The target is a bacterial methylated-DNA-[protein]-cysteine S-methyltransferase DNA binding domain-containing protein: MAKRGNRLHGDVAELSAFQLVYRLVRQIPPGRVLTYGQISARLGHLLSPAAVGWALHVCPADVPWHRVVNAQGRCSTERLPDFPPGLQRRLLEAEGVVFDPQGRLDLAYYAWDGGAGASFDDGKERQGP

The starting design is an 80-residue minibinder: SEEDEVPDSPELDREFKRIMRLVKISARLARKLGNKEAIKELRELMRLVYKNGSDLEIFKEVIKRAEKLLAKLIAEEAAR

Predicted complex (target, then binder):
Amino acid sequence: MAKRGNRLHGDVAELSAFQLVYRLVRQIPPGRVLTYGQISARLGHLLSPAAVGWALHVCPADVPWHRVVNAQGRCSTERLPDFPPGLQRRLLEAEGVVFDPQGRLDLAYYAWDGGAGASFDDGKERQGP
Amino acid sequence: SEEDEVPDSPELDREFKRIMRLVKISARLARKLGNKEAIKELRELMRLVYKNGSDLEIFKEVIKRAEKLLAKLIAEEAAR
């Protein structure tokens, strides 16, 4: 996992809502996904969906950014210059995700329903699915 | 669908990276100087980025304000 561009941890972490994105995304289990809009909504719309995308562009190496897809169930990183073509899809396929011929996964099946509200509402002992 | 998609704009990407560099440098200097008003401004600039992640004109405005703030911080440091 490339870690270029994630030098924000020491100097801007307390100025940035990106850490909330990372905490939530780390909770997504292998083989499950969230959309950028779902992450935005779970964080109370503190960040726009596009800003969630920017956060993931500069995320630490341990954040499973590949588990975040767009509202059509497609991998969005295909068009970004810093990501190898097809990497996100291959990582998801390795976790058991199936894509249709149009490159879409079934959001109704793969969307993660656990952890809703847990990272936003400060609950510590929540037992997510 | 545009609200649920990573922006596909090389220009937004460049301006975002510039914002992050300016905020990083300014935050470090503001903390060194104990300048609480500068920290407050940097928080507001980041809030604009969070809320407006696809808005190039807002990114450019954030850059202008961050550059002005950094110049003030540099002058403050030099005067000490």

The binder initially covers a largely helical site that includes target Phe18, Trp54 and Val58, bordered by accessible backbone around Leu15 to Ala17 and Ser48. Its N-terminal loop extends toward target Tyr36, Ser76 and Arg79. All structures and binding effects described here are computed predictions, not experimental measurements.

## Candidate 1: S1A, K24L, Y50F

With S1A, K24L and Y50F, the design ranks worse than the start, which remains the running best. Binder Ser1 and Lys24 have no steady target contacts, whereas Tyr50 hydrogen-bonds to the backbone of target Leu15, Ser16 and Ala17. Losing its hydroxyl may matter, but the candidate has no reliable pose and the mutations cannot be separated.

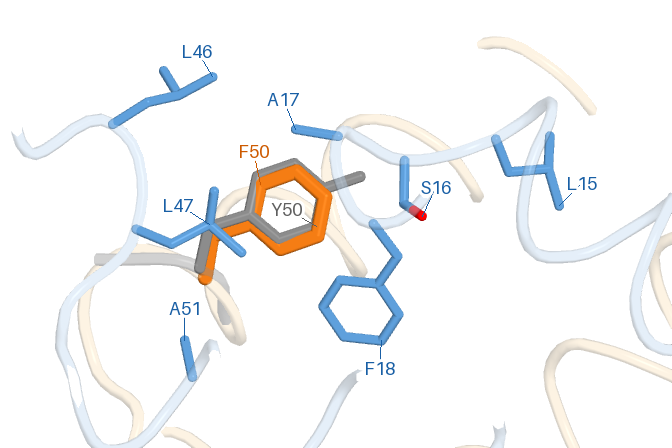
Y50F near target Leu15, Ser16 and Ala17, with the old side chain gray, the new one orange and target residues blue. Each close-up shows one of several predicted models, with close polar atoms joined by dashes; only those that persist from model to model count as bonds in the text.

## Candidate 2: F16D

F16D is expected to reduce affinity greatly. In the binder's first helix, Phe16 rests against target Phe18, Trp54 and Val58; with aspartate, no dependable complex emerges. A short, charged side chain probably fails to fill this hydrophobic patch and is costly to bury.

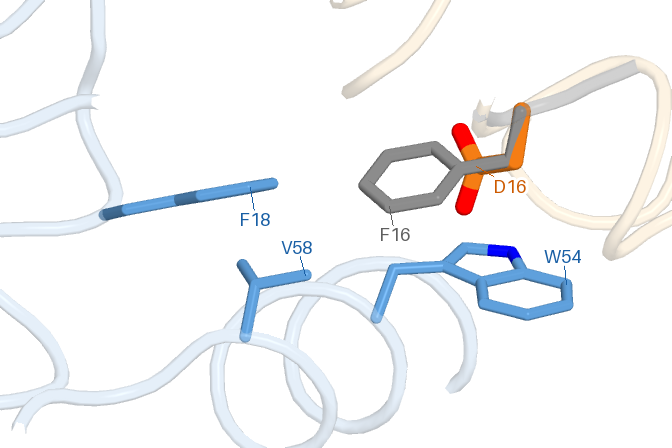
F16D laid onto the earlier pose, beside target Phe18, Trp54 and Val58.

## Candidate 3: L12A, M20E, R28D

Predicted binding is much reduced by L12A, M20E and R28D. Of these first-helix residues, only Leu12 steadily contacts the target, at Trp54, and the candidate's placement is uncertain. Alanine may sacrifice that packing, although either new carboxylate could also contribute.

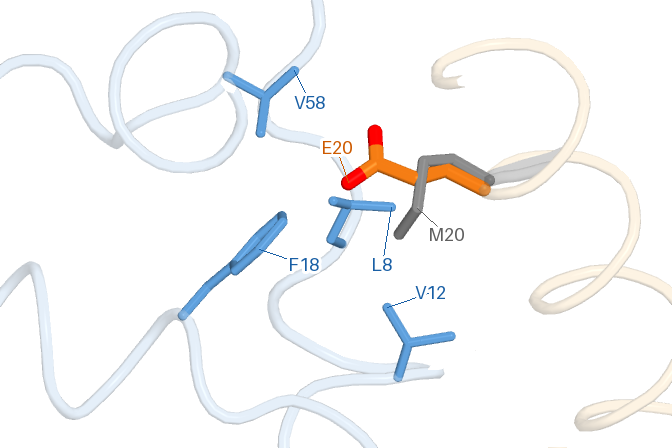
M20E superimposed on the earlier pose, near target Val12, Phe18 and Val58.

## Candidate 4: E3D, F16Y, V23R

The combination of E3D, F16Y and V23R ranks far worse, leaving no trustworthy pose. Beforehand, binder Glu3 only grazes the target and Val23 makes no consistent contact. Tyrosine at position 16 may force a hydroxyl into the hydrophobic patch, but its effect is not isolated.

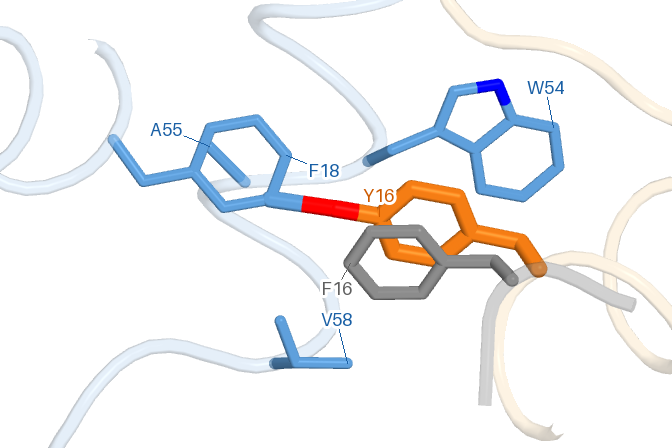
F16Y beside target Phe18, Trp54, Ala55 and Val58.

## Candidate 5: E5R, N52Q, F59Y

A candidate carrying E5R, N52Q and F59Y is predicted to bind far worse. The binder's loop residues Glu5 and Asn52 have little or no target contact, while Phe59 in the third helix lies against target Trp54. An added hydroxyl there, or a positive charge near target Arg79, could be unfavorable, but without a settled pose neither explanation is secure.

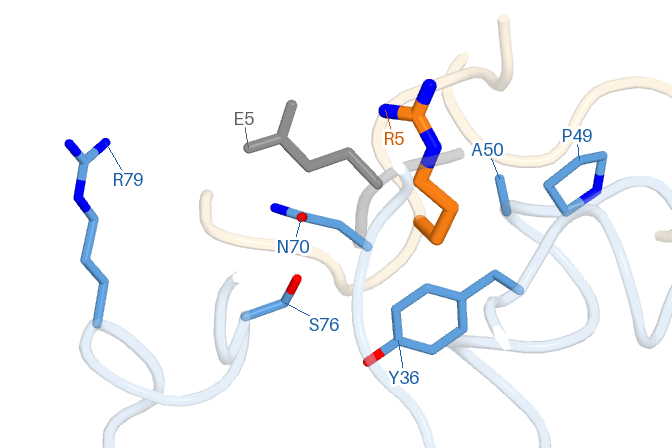
E5R near target Tyr36, Asn70, Ser76 and Arg79.

## Candidate 6: R31P

R31P leaves predicted binding essentially unchanged and is not kept. In the first helix, binder Arg31 hydrogen-bonds to the backbone of target Asp11; proline instead leans on target His9. Binder Tyr50 also loses its hydrogen bonds to target Ser16 and Ala17. The contacts do not explain why these losses are tolerated.

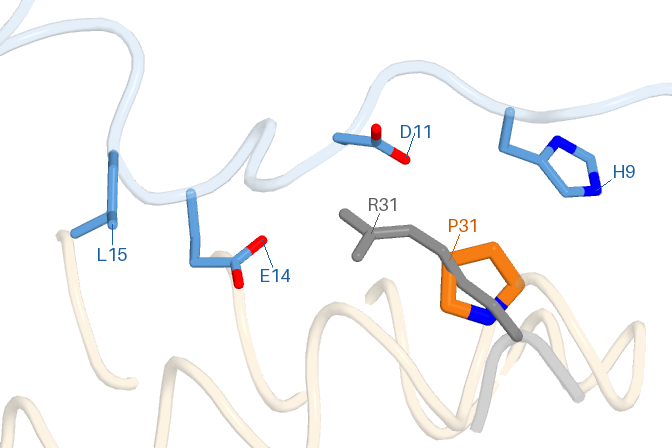
R31P with target His9, Asp11, Glu14 and Leu15.

## Candidate 7: D4G

D4G ranks about level with the running best and is set aside. In the binder's N-terminal loop, Asp4 hydrogen-bonds to the backbone of target Gly37 and Ala71, whereas glycine only skims the surface. Hydrogen bonds to target His57 and Leu15 also disappear, perhaps offset by new packing against target Tyr36, Val12 and Leu15.

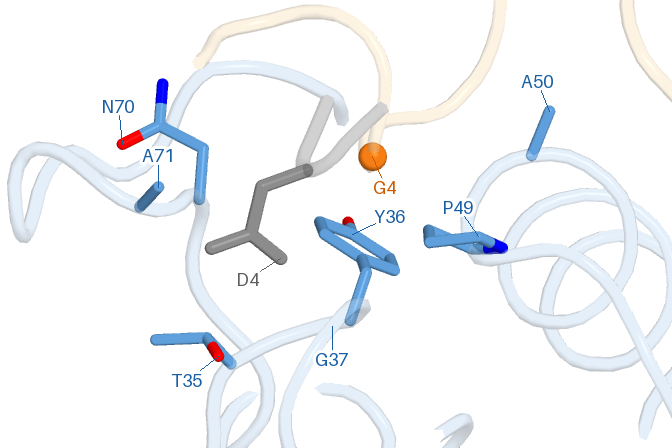
D4G near target Tyr36, Gly37, Pro49 and Ala71.

## Candidate 8: F16D, R31Q, S54G

Together, F16D, R31Q and S54G are expected to reduce affinity sharply. The binder can no longer be placed reliably. Its Arg31 has already proved replaceable, and its loop residue Ser54 merely brushes target Ala50. F16D, damaging on its own, is probably sufficient to explain the result.

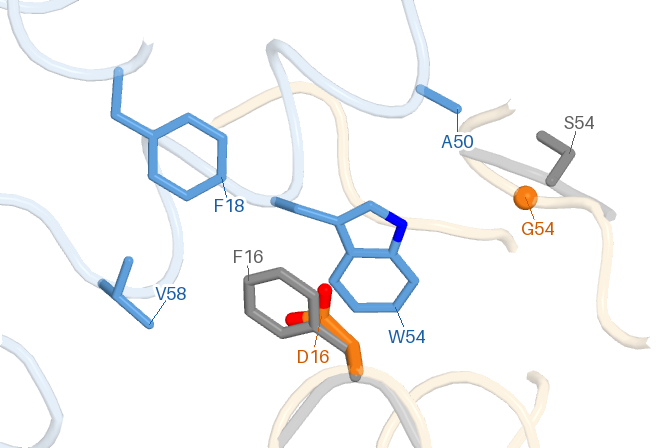
F16D and S54G laid onto the earlier pose, with target Phe18, Ala50, Trp54 and Val58.

## Candidate 9: D13E

D13E is expected to enhance affinity, and this candidate becomes the running best. Binder Asp13, in the first helix, touches target Trp54 and hydrogen-bonds to His57. Glutamate keeps both interactions and also packs against His57. Its extra methylene plausibly improves the fit, even though the like charge of target Asp82 remains close.

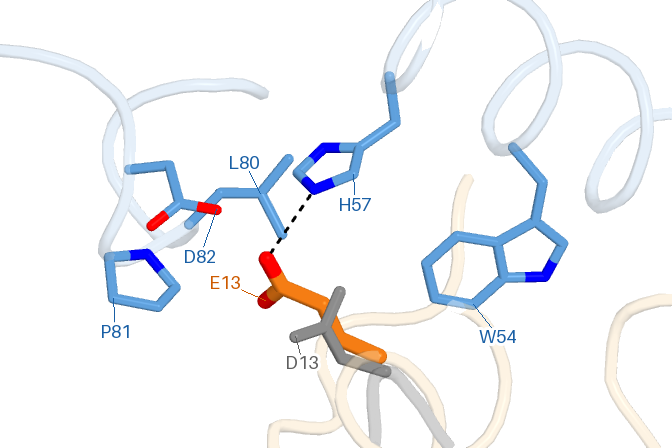
D13E beside target Trp54, His57 and Asp82.

## Candidate 10: D4E

Adding D4E makes no appreciable difference to predicted binding, so Asp4 stays. The longer loop side chain exchanges contact with target Ala71 for Pro49, and binder Glu5 gains packing against target Tyr36. As with glycine, the result suggests an undemanding position.

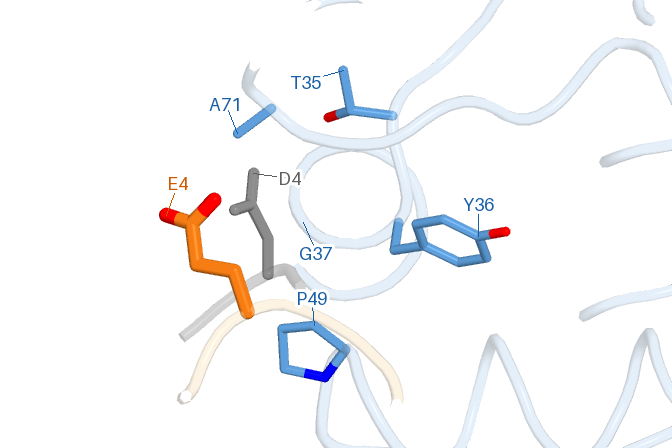
D4E near target Tyr36, Pro49 and Ala71.

## Candidate 11: M46V

M46V ranks about the same as the running best and is not carried forward. In the binder's second helix, Met46 contacts target Leu15, while valine meets target Val12; binder Phe16 also loses contact with target Val58. A smaller hydrophobic residue appears adequate in this background.

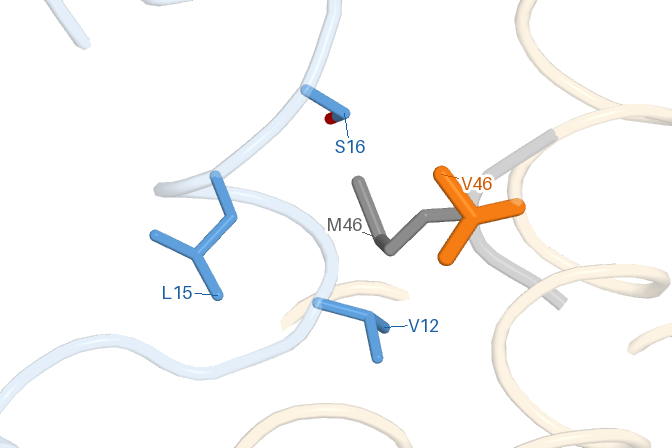
M46V with target Val12, Leu15 and Ser16.

## Candidate 12: R31E

Predicted binding is about unchanged with R31E, and the running best stands. Binder Arg31 now lies against target Gly10 and forms a salt bridge with Glu14, whereas glutamate scarcely reaches target Asp11. Tolerance of a reversed charge suggests that the salt bridge contributes little.

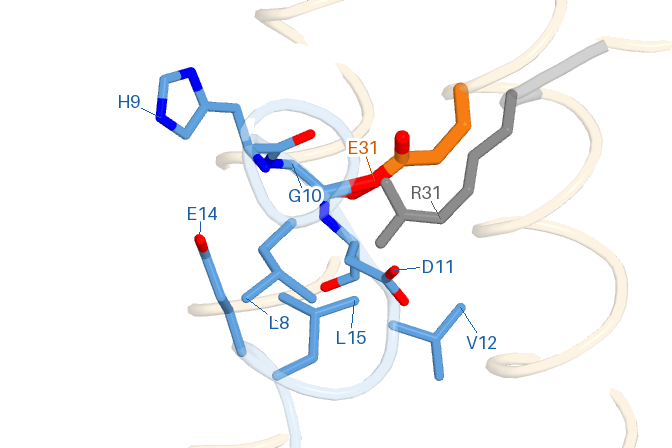
R31E near target Gly10, Asp11 and Glu14.

## Candidate 13: Y50E

With Y50E, predicted binding is greatly improved, and the mutation joins D13E in the running best. Beforehand, Tyr50 in the binder's second helix contacts target Ser16, Ala17, Phe18 and Leu47, but hydrogen-bonds only through its backbone, to Ser48. Glutamate gives up the Phe18 contact while adding a hydrogen bond to the Ala17 backbone and another from its own backbone to Ser48.

Binder Met46 now reaches target Phe18, although binder Glu13 loses its hydrogen bond to target His57. A carboxylate is a good acceptor for exposed backbone amides, which may explain why it suits this site.

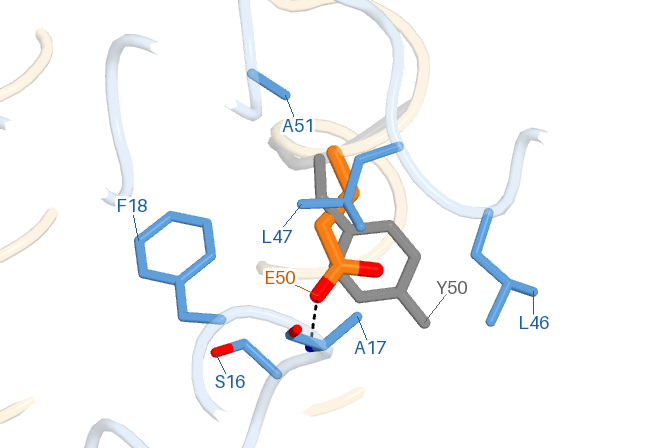
Y50E beside target Ser16, Ala17, Phe18 and Leu47.

## Candidate 14: E5Q, F16D, A27L

Introducing E5Q, F16D and A27L makes the design rank far worse, with no well-defined complex. In the running best, binder Glu5 contacts target Tyr36 and hydrogen-bonds to Asn70, while binder Ala27 hardly meets target Leu15. Either replacement might contribute, but loss of the Phe16 packing is again the likeliest cause.

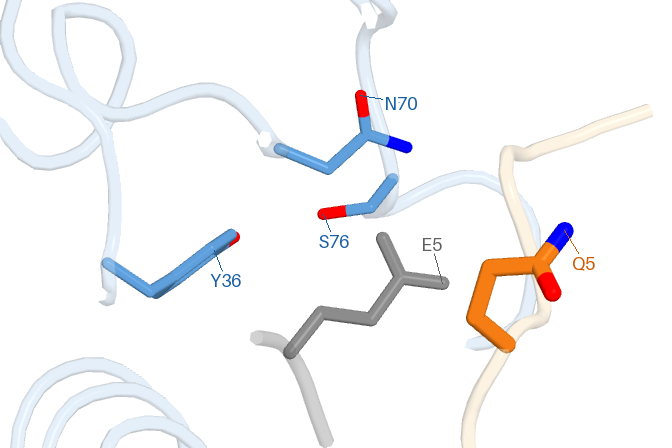
E5Q superimposed on the earlier pose, near target Tyr36, Asn70 and Ser76.

## Candidate 15: P7F, L56I, L70K

The candidate with P7F, L56I and L70K is predicted to bind better, and all three mutations are carried forward. In the binder's N-terminal loop, Pro7 only brushes target Ala50 and Trp54; phenylalanine nestles against Gly53, Trp54, His57, Ser76, Thr77 and Leu80. Binder Glu13 recovers its hydrogen bond to target His57, while the loop loses packing against target Asn70 and Ala71.

Binder positions 56 and 70, in the third helix, have no steady target contact before or after. The new ring is therefore the probable source of the gain, though no candidate isolates it.

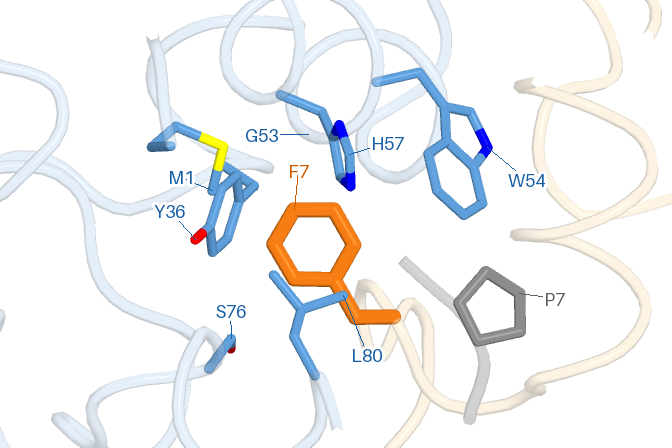
P7F among target Gly53, Trp54, His57, Ser76 and Leu80.

## Candidate 16: E50L

E50L is expected to reduce affinity substantially. Leucine preserves the packing of binder Glu50 and adds target Phe18, but its side chain cannot hydrogen-bond to the target Ala17 backbone. Other binder residues lose interactions with target Asp11, Val12 and Ser16. Extra hydrophobic contact seems a poor substitute for a polar acceptor here.

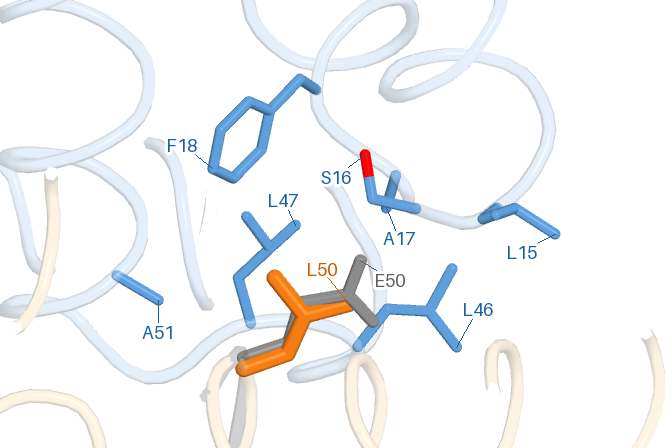
E50L beside target Ser16, Ala17, Phe18 and Leu47.

## Candidate 17: M46N

M46N ranks far worse than the running best. Binder Met46 by now rests against target Leu15, Ser16 and Phe18, and asparagine yields no convincing pose. The earlier tolerance of valine suggests that polarity is the difficulty, although that comparison predates the contact with Phe18.

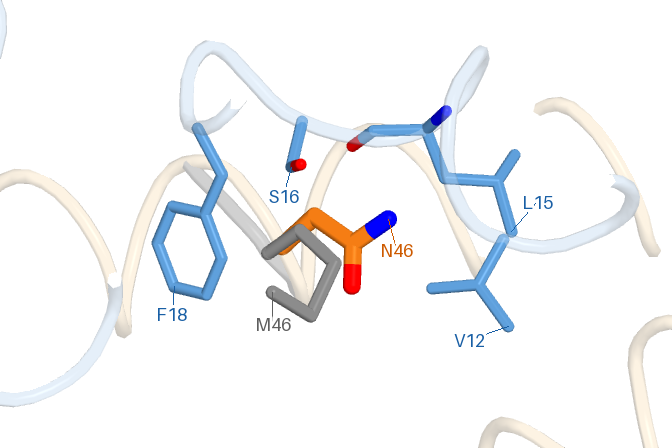
M46N laid onto the earlier pose, with target Val12, Leu15, Ser16 and Phe18.

## Candidate 18: F16V, M20S, K24T

Predicted binding is severely reduced by F16V, M20S and K24T. All shorten interface side chains in the binder's first helix: Phe16 covers the hydrophobic patch, Met20 meets target Phe18, and Lys24 lies along target His9 and Val12. The candidate's pose is unresolved; lost packing is a reasonable inference, but cannot be assigned to one mutation.

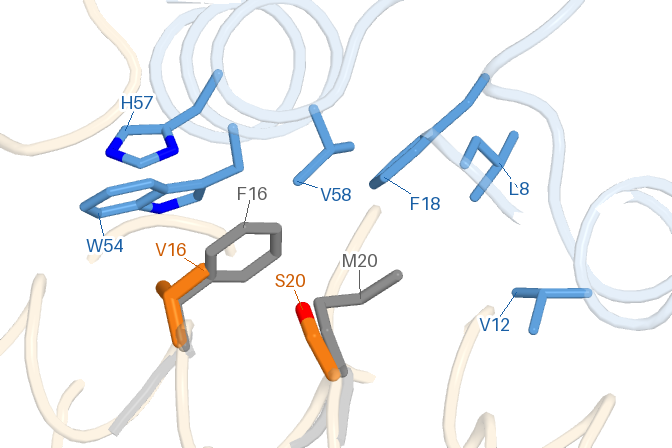
F16V and M20S superimposed on the earlier pose, near target Val12, Phe18, Trp54 and Val58.

## The resulting design

The overall best is candidate 15, which carries P7F, D13E, Y50E, L56I and L70K, ranks far better than the start and has a confidently predicted interface: SEEDEVFDSPELEREFKRIMRLVKISARLARKLGNKEAIKELRELMRLVEKNGSDIEIFKEVIKRAEKLKAKLIAEEAAR

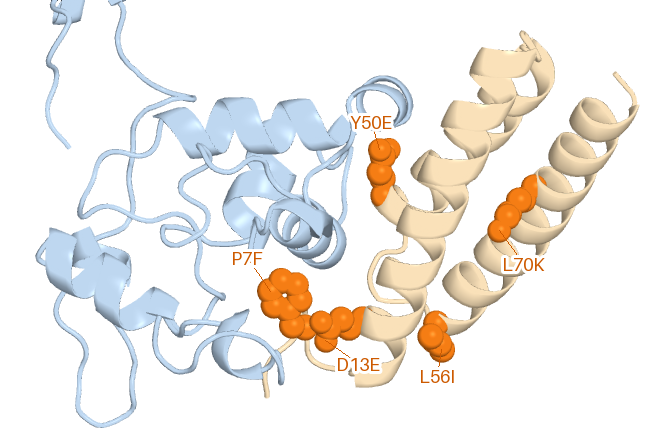
The whole final complex, with the target pale blue, the binder pale orange and side chains that differ from the start as orange spheres.

The predictions favor a binder that covers target Phe18, Trp54 and Val58 with hydrophobic side chains. Binder Phe16 is central, accompanied by Leu12, Met20 and Phe59. Every candidate replacing it ranks far worse, although only aspartate is tested alone. A nonpolar residue is favored at binder position 46, and probably an aromatic ring at position 7, between target Trp54 and Leu80.

Around this core, the predictions favor glutamate at binder position 13, reaching target His57, and especially at position 50, meeting the backbone of target Ala17. Binder positions 4 and 31 tolerate varied side chains despite their polar contacts. The changes to avoid, according to the predictions, are a negative charge at position 16, a small polar residue at position 46 and a purely hydrophobic side chain at position 50.